User: What is the starting design, and how does it sit on its target?
Target, an RNA polymerase sigma-70 region 2 domain-containing protein from unclassified Nocardioides: MSTVDASRGAKPDADLLLCLAETAPGPDRVRLERQVVRLHKMMARDIARCYVPLGVEQGRATRLALAALLRAVRTYDHSIRLDFERYATSLIQLELSRSLQSR
Starting antibody Fv: VH: EVQLVESGGGLVQPGGSLRLSCAASGFTVRLFFMHWVRQAPGKGLEWVASINTEEGSISYADSVKGRFTISADTSKNTAYLQMNSLRAEDTAVYYCARSVMLIDGDDFTLIFDYWGQGTLVTVSS VL: DIQMTQSPSSLSASVGDRVTITCRASQSISDIYLAWYQQKPGKAPKLLIYSTAILLSGVPSRFSGSRSGTDFTLTISSLQPEDFATYYCQQSRGGSSTTFGQGTKVELK

Here is the predicted structure of the unmutated complex.
């Protein structure tokens, strides 16, 4: 549903959106979580790019980073001291590191 | 695309102060460890300080502890090194570097993948 | 703290020579913590090898890294004109500190 996305002119706080998603009905929760993912896709791609010279294929690095971003959205606890971007960054870095360790 | 540009070097007297800047582009300073590494004339590399703005994760080499302060301004995408009580042995080219984190179990390493071109600090009477 | 003792301090070599540079760690460290950098005069260091033996993308295959115990080795199998530079090993563990070797200058004979 694109109508909810069109109502947002300013970049909303991910912590606020995930707090709202926590109490929302299933379809609304999914929509809010997708909004947070969309707002952070560039961040995930930027982190992924750092690992390509280390030997992760570019498409795979992006895919791993986006998958980790989605996991961060689903597992973020708003009582965690880190803000969402820091939390998501750590999960992305862990996943990319693991992809290098398998060799 | 990734660039690190140091500035603020110059000639300063012993006991003086100087502030170095490292302007970053092509990535977000807030999300990375940033580092200062210095090289005295004709000498090797010496790590000076590191910061990740998360929780103020800051560390210093013993030779500069108490005299130097590393910081970052995420709104300007810039890291800083405030140098106080300067001594002749602080004379060096100061490099800014970024690192990529490689995690292994409960530990990690920082791989310095991009470096600036350095700024010269000369401490002399 | 872990110290890195690099040898030799300098060497002279001809194009085509095999060059070997050694760093000794003051205690055992995991492969992941060790990297090698190249620095040409008037320029910043450049990363060559991370995790002891893994070449960064775009680094020529004549460069290799290995270890035996606490001795870590950088090898250039056939030295090229662009390889005359100073080489540094580095260990980095966690966010607490980083230690460089003192460097090895490779000069044209």
């Amino acid at each position: 549903m694109s109508t909810v996305d069109a109502s947002r002119g300013a970049k909303p706080d991910a912590d606020l959106l995930l707090c709202l998603a926590e109490t929302a009905p299933g379809p609304d929760r999914v929509r809010l979580e997708r909004q947070v993912v969309r707002l952070h896709k560039m961040m995930a791609r930027d982190i992924a790019r750092c690992y390509v010279p280390l030997g992760v294929e570019q498409g795979r690095a992006t895919r791993l980073a986006l998958a980790a971003l989605l996991r961060a959205v689903r597992t973020y606890d708003h009582s965690i001291r880190l803000d969402f971007e820091r939390y998501a960054t750590s999960l992305i870095q862990l996943e990319l590191s693991r992809s290098l360790q398998s060799r | 695309e990734v660039q690190l540009v140091e500035s603020g070097g110059g000639l300063v007297q012993p006991g003086g102060s100087l502030r170095l800047s490292c302007a970053a582009s092509g990535f977000t300073v807030r999300l990375f460890f940033m580092h200062w590494v210095r090289q005295a004339p004709g000498k090797g590399l010496e790590w000076v300080a590191s910061i990740n703005t998360e929780e103020g994760s800051i560390s210093y080499a013993d030779s500069v502890k108490g005299r130097f302060t590393i910081s970052a301004d995420t709104s300007k995408n810039t890291a800083y090194l405030q140098m106080n009580s300067l001594r002749a042995e602080d004379t060096a080219v100061y490099y800014c570097a970024r690192s990529v984190m490689l995690i292994d179990g409960d530990d990690f390493t920082l791989i310095f993948d991009y470096w600036g071109q350095g700024t010269l600090v000369t401490v002399s009477s | 703290d872990i110290q890195m003792t690099q040898s030799p301090s300098s060497l002279s070599a001809s194009v085509g020579d095999r060059v070997t540079i050694t760093c000794r760690a003051s205690q055992s460290i995991s492969d992941i913590y060790l990297a090698w950098y190249q620095q040409k005069p008037g320029k910043a260091p450049k990363l060559l090898i991370y995790s002891t033996a893994i070449l960064l993308s775009g680094v020529p295959s004549r460069f290799s890294g290995s270890r035996s115990g606490t001795d870590f080795t950088l090898t250039i199998s056939s030295l090229q004109p662009e390889d005359f530079a100073t080489y540094y090993c580095q260990q980095s563990r966690g966010g607490s500190s980083t230690t460089f070797g003192q460097g090895t200058k490779v000069e044209l004979k």

Reply: Heavy-chain CDR-H3 lies against the target's helical residues Tyr51, Gln93, Leu94 and Ser97. Heavy-chain Arg30 forms salt bridges with target Asp83 and Glu85, while the light chain covers target Pro53 and Leu54. Numbering runs sequentially along each chain. All structures and binding effects here are model predictions, and experiments might show otherwise.

User: What does heavy-chain E55D/I103N do?

Reply: It is predicted to be strongly damaging. Ile103 packs against target Gln93 and Leu94; polar Asn keeps the backbone hydrogen bonds but loses the Gln93 packing. Asp55 only grazes target Arg86, and the pose shifts. Reduced hydrophobic contact may matter, though the mutations' effects cannot be separated.

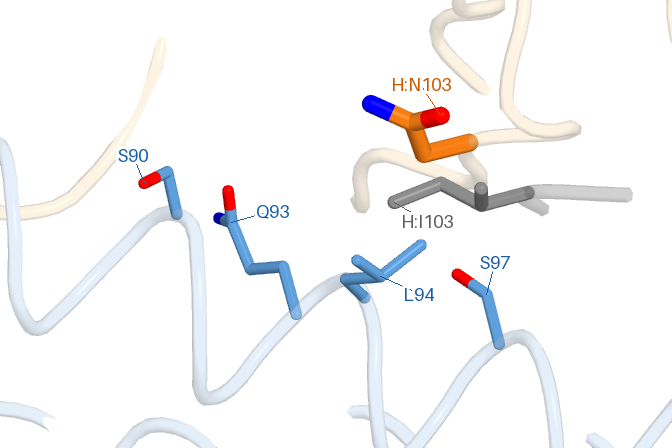
Heavy-chain I103N near Gln93, Leu94 and Ser97, with the old side chain gray, the new one orange and target residues blue. These views use one predicted model apiece and draw its polar contacts as dashes; a bond that most other predictions lack is treated as absent in the text.

User: And heavy-chain E55L?

Reply: The calculation strongly disfavors it. Glu55 has no stable target contact, and the Leu variant cannot be placed reliably, so the structural reason is unclear.

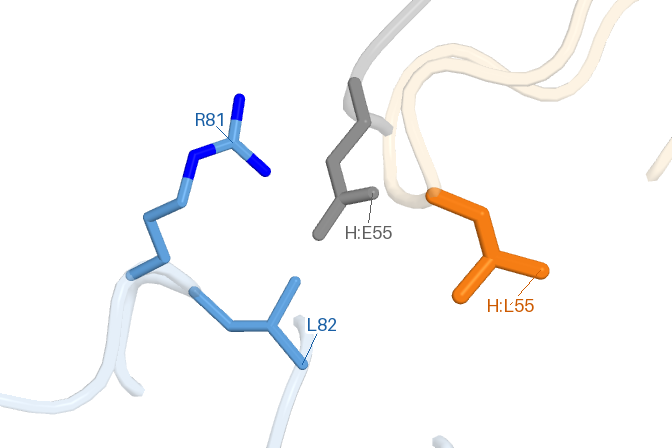
Heavy-chain E55L, overlaid on the earlier pose, near target Arg81 and Leu82.

User: What about heavy-chain R30S?

Reply: This is predicted to be deleterious. Short, uncharged Ser loses the salt bridges to target Asp83 and Glu85, along with the Arg86 contacts, and the pose moves. That acidic patch appears to suit a long, positive side chain.

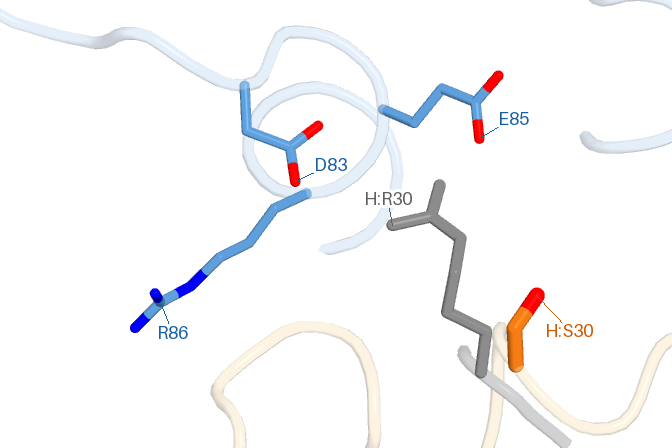
Heavy-chain R30S beside target Asp83, Glu85 and Arg86.

User: How does heavy-chain E54L with light-chain I54K fare?

Reply: The pair is predicted to be advantageous and becomes the template, the design that further mutations build on. Heavy-chain Glu54 rests against target Leu82 and Arg86, whereas Leu packs against Glu85, Arg86 and Thr89, plausibly covering their nonpolar portions without adding charge to an acidic area. Light-chain Ile54 only brushes target Leu54, while Lys hydrogen-bonds to the target Leu100 backbone. Either mutation could supply the gain.

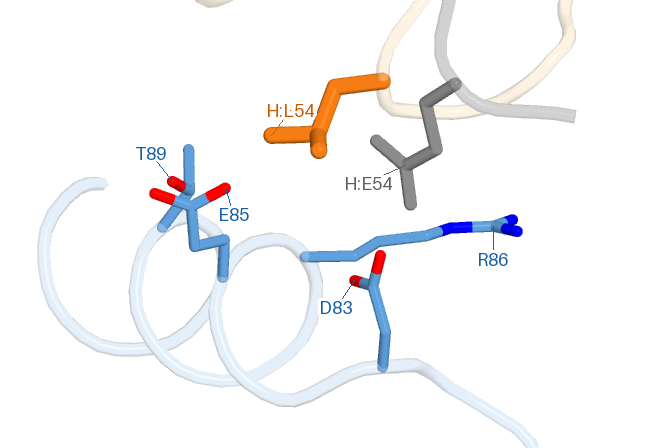
Heavy-chain E54L near target Glu85, Arg86 and Thr89, with the old binder overlaid on the new pose.

User: What happens with heavy-chain F32H?

Reply: It is predicted to be neutral, and the template keeps Phe. Packing against target Cys50 dwindles to a light touch, so a smaller, more polar ring seems sufficient.

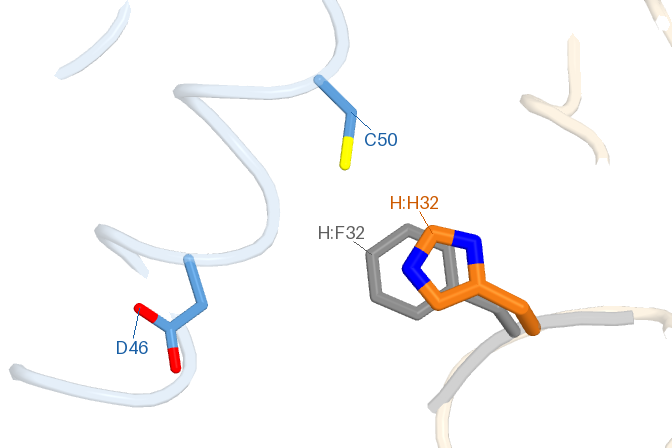
Heavy-chain F32H near target Asp46 and Cys50.

User: And heavy-chain F32L/R98F?

Reply: The calculation disfavors this candidate. Phe32 packs on target Cys50 and Arg98 grazes it, but neither replacement holds a contact. The pose shifts, and heavy-chain Leu102 leaves target Tyr51 and Leu54, suggesting that the disturbance spreads along CDR-H3.

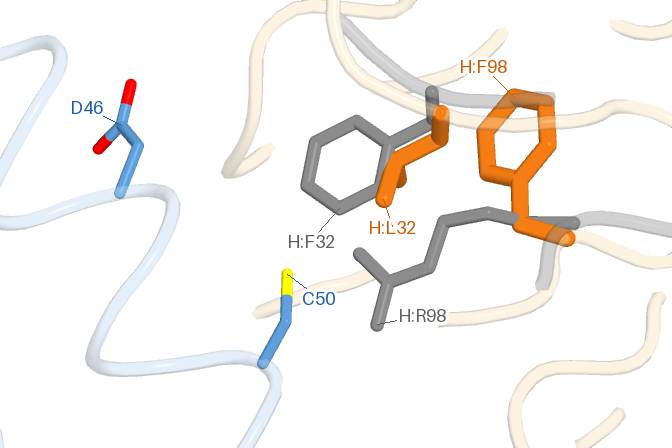
Heavy-chain F32L/R98F near target Asp46 and Cys50.

User: What about heavy-chain R98V with light-chain Y50W?

Reply: Together they are predicted to be damaging. Val98 loses the faint touch on target Cys50. Trp50 packs against target Leu54 and Leu100 but lacks the Tyr hydrogen bond to the Leu54 backbone. CDR-H1 gains contacts, apparently too little to compensate as heavy-chain Leu102 comes off target Tyr51 and Leu54.

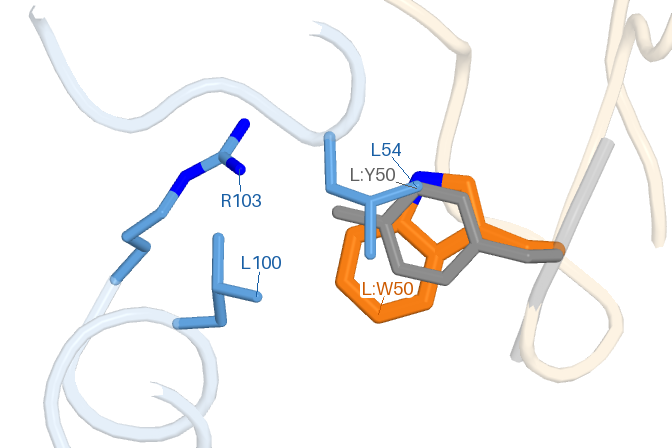
Light-chain Y50W near target Leu54, Leu100 and Arg103.

User: How does heavy-chain F32E/D113S come out?

Reply: It is predicted to be deleterious. Both positions lose contact with target Cys50, the pose changes, and heavy-chain Leu102 again loses its Tyr51 and Leu54 packing. Glu may sit poorly near target Asp46, but Ser113 could also be responsible.

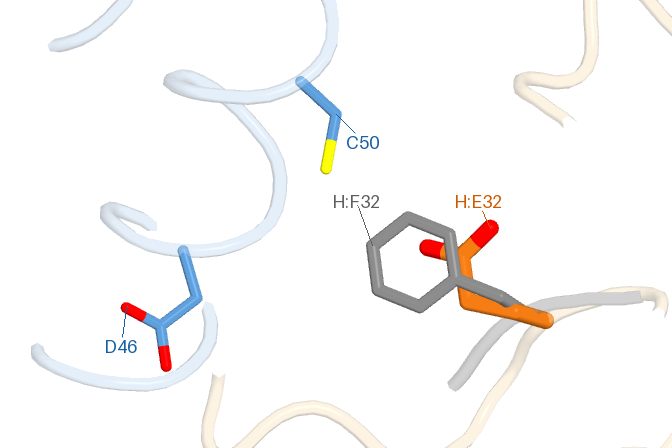
Heavy-chain F32E near target Asp46 and Cys50.

User: What does heavy-chain V100M/M101W do?

Reply: This candidate is strongly disfavored by the calculation. Met100 keeps Val's packing on target Cys50 and Tyr51 and adds Leu54, while Trp101 preserves the Tyr51 and Gln93 contacts. However, heavy-chain Leu102 loses target Tyr51 and Leu54. The extra bulk may crowd it out.

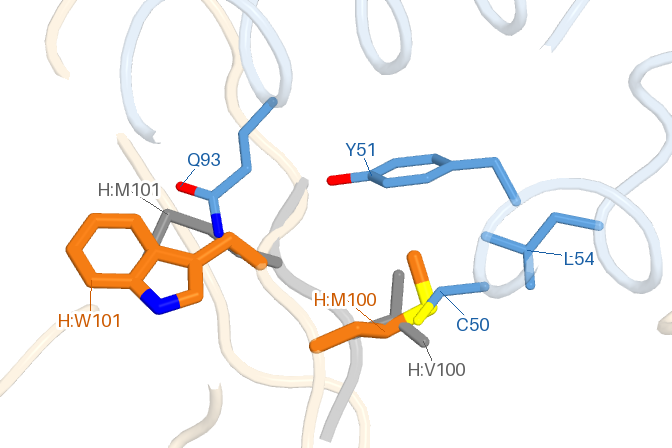
Heavy-chain V100M/M101W among target Cys50, Tyr51, Leu54 and Gln93.

User: And light-chain Y50F/S57G?

Reply: These mutations are predicted to be tolerated, with no gain, so the template stands. Phe50 still packs on target Leu54 but has no hydroxyl to bond with its backbone. Gly57 gives up packing on target Pro53 yet keeps the hydrogen bond between backbones. Both hydroxyls therefore look dispensable.

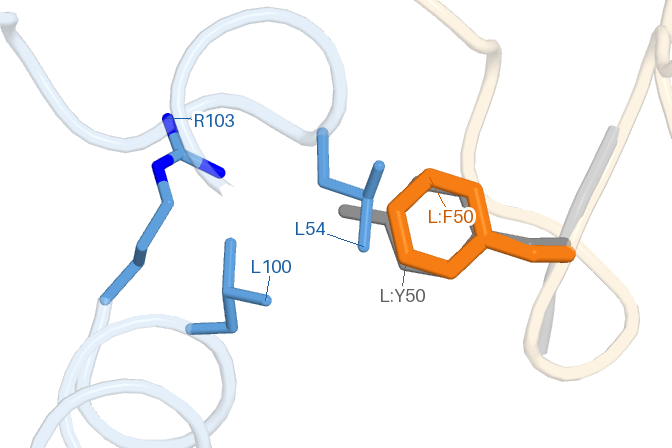
Light-chain Y50F near target Leu54, Leu100 and Arg103.

User: What about heavy-chain G26I?

Reply: The predicted effect is neutral, and Gly stays. Both residues merely skim target Arg49, so the added side chain seems to find little to pack against.

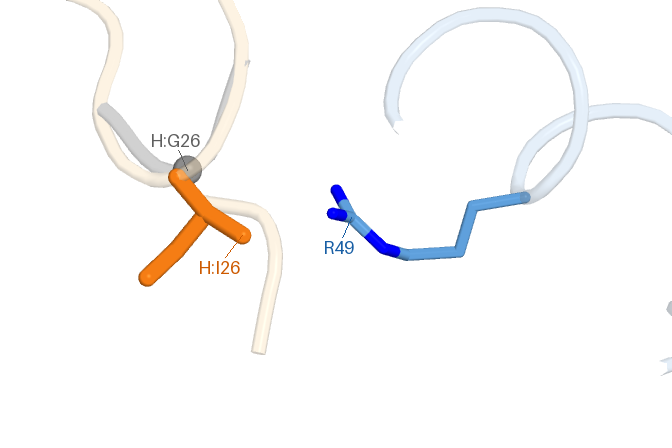
Heavy-chain G26I near target Arg49.

User: How does heavy-chain V100W/L102I fare?

Reply: It is predicted to be severely damaging. Trp100 extends Val's contacts to target Leu54, but Ile102 trades Tyr51 and Leu54 for Leu100, and light-chain Leu56 also loses target Leu54. A large ring may displace its neighbors, or Ile's earlier branch point may fit poorly.

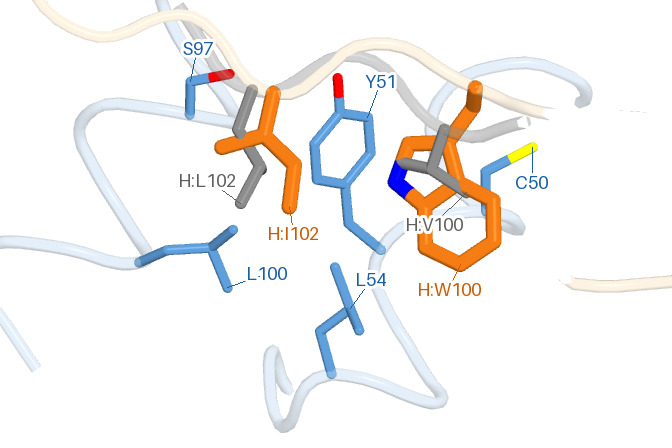
Heavy-chain V100W/L102I among target Cys50, Tyr51, Leu54, Ser97 and Leu100.

User: And heavy-chain G26A/R98N?

Reply: The calculation strongly disfavors the combination. Ala26 gains a backbone hydrogen bond to target Arg49, while Asn98 loses the slight Cys50 contact. Heavy-chain Leu102 moves from target Tyr51 and Leu54 to Leu100. Since position 26 tolerates Ile, losing Arg98 is the likelier cause, perhaps because it supports the loop's shape.

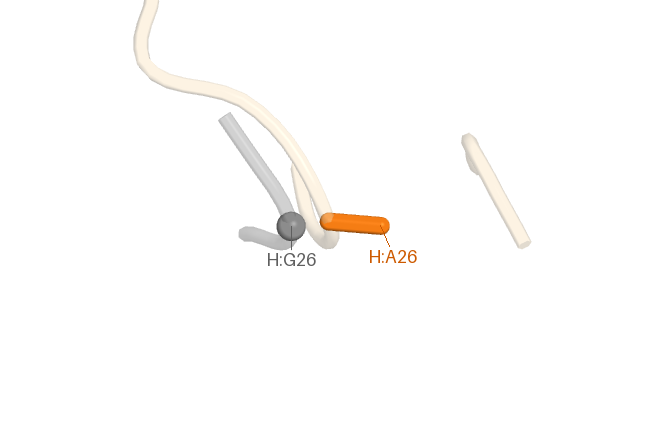
Heavy-chain G26A, with no target residue close enough to be drawn.

User: What happens with heavy-chain R30L and light-chain L56V together?

Reply: They are predicted to be deleterious. Leu30 cannot make Arg's salt bridge to target Glu85, and the shorter Val56 keeps target Pro53 but no longer reaches Leu54. The lost charge pair echoes R30S, although both mutations may contribute.

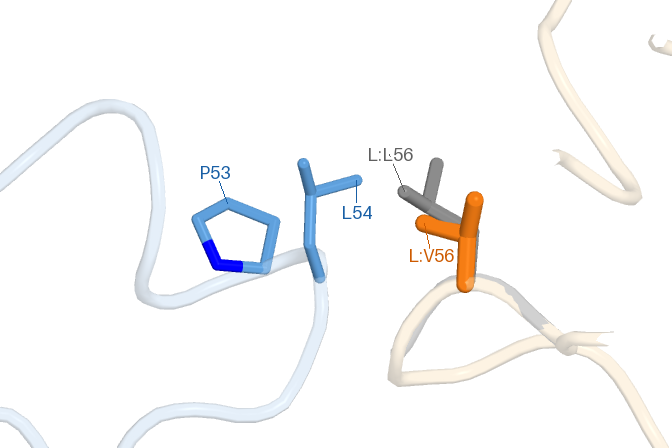
Light-chain L56V beside target Pro53 and Leu54.

User: What about heavy-chain E55D with light-chain Y50T?

Reply: This pairing is disfavored by the calculation. Asp55 packs on target Arg86, which Glu only brushes, but Thr50 loses the hydrogen bond and most contact with target Leu54, and the pose shifts. The missing ring may matter, though E55D also appears in an earlier disfavored candidate.

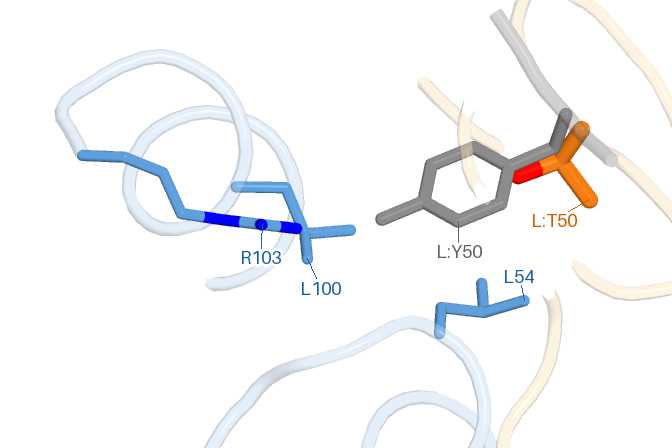
Light-chain Y50T near target Leu54, Leu100 and Arg103.

User: And heavy-chain M101T?

Reply: It is predicted to be beneficial, and this candidate becomes the template. Like Met, Thr hydrogen-bonds to target Tyr51 through its backbone and packs on Gln93. The contacts don't explain the gain; a compact, branched side chain might steady the loop.

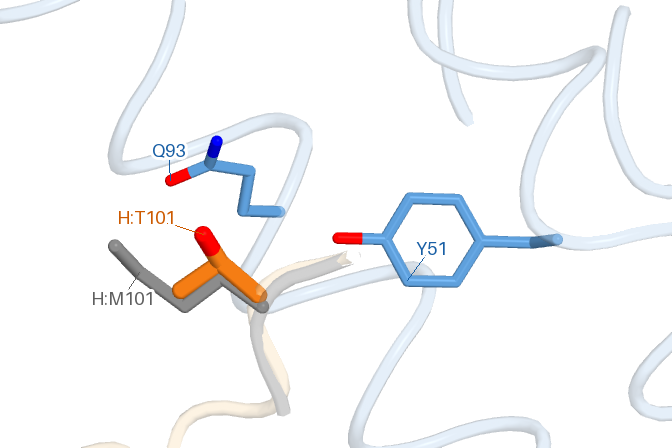
Heavy-chain M101T beside target Tyr51 and Gln93.

User: What does heavy-chain L102M with light-chain S57I do?

Reply: The pair is predicted to be neutral and is not carried forward. Met102 keeps target Tyr51 and Ser97 while exchanging Leu54 for Leu100, so a flexible hydrophobic residue seems to fit. Ile57 retains the target Pro53 contacts and adds Gly55, to no net benefit.

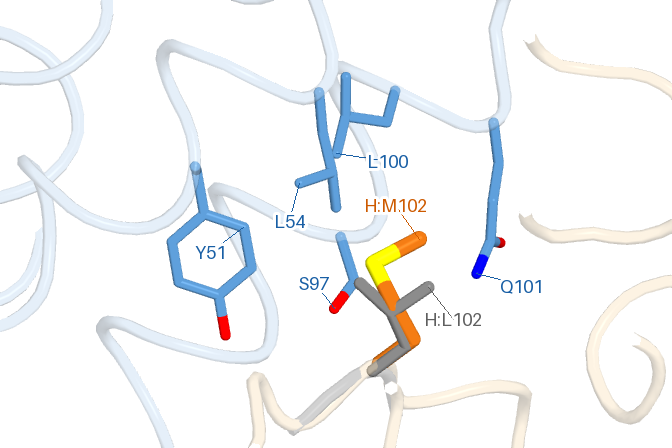
Heavy-chain L102M among target Tyr51, Leu54, Ser97 and Leu100.

User: Which design is best overall?

Reply: The one carrying heavy-chain E54L/M101T and light-chain I54K. The calculation strongly favors it over the start and models its interface with confidence.
Final design: VH: EVQLVESGGGLVQPGGSLRLSCAASGFTVRLFFMHWVRQAPGKGLEWVASINTLEGSISYADSVKGRFTISADTSKNTAYLQMNSLRAEDTAVYYCARSVTLIDGDDFTLIFDYWGQGTLVTVSS VL: DIQMTQSPSSLSASVGDRVTITCRASQSISDIYLAWYQQKPGKAPKLLIYSTAKLLSGVPSRFSGSRSGTDFTLTISSLQPEDFATYYCQQSRGGSSTTFGQGTKVELK

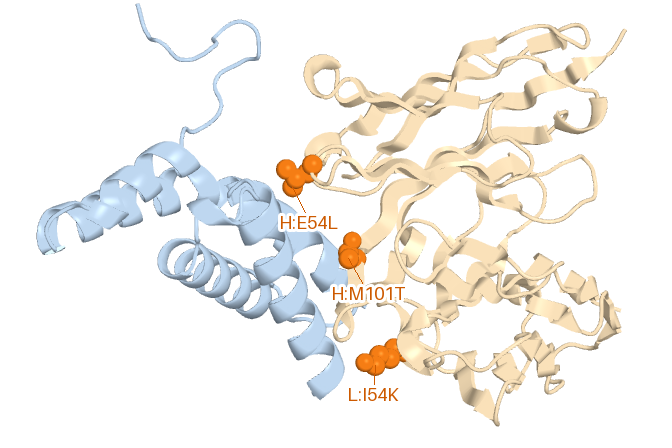
The final complex, with the target pale blue, the binder pale orange and side chains that differ from the start as orange spheres.

User: So what does this target want from a binder?

Reply: The predictions favor a close fit of heavy-chain CDR-H3 over target Cys50, Tyr51, Leu54, Gln93 and Leu94: compact Val100 and Thr101, Leu or Met at 102, and hydrophobic Ile103. Loss of the packing between position 102 and target Tyr51 recurs among disfavored candidates.

Elsewhere on the heavy chain, they favor positive Arg30 opposite target Glu85 and a ring at 32 near Cys50. Heavy-chain Leu54 and light-chain Lys54 are supported as a pair. On the light chain, Tyr or Phe at 50 and Leu56 suit target Leu54, while 57 bonds through its backbone and accepts varied side chains.

The predictions argue against removing heavy-chain Arg30, adding bulk at heavy-chain 100 and 101, or replacing heavy-chain Glu55 or Arg98 despite their scant target contact, although much of that evidence comes from paired mutations.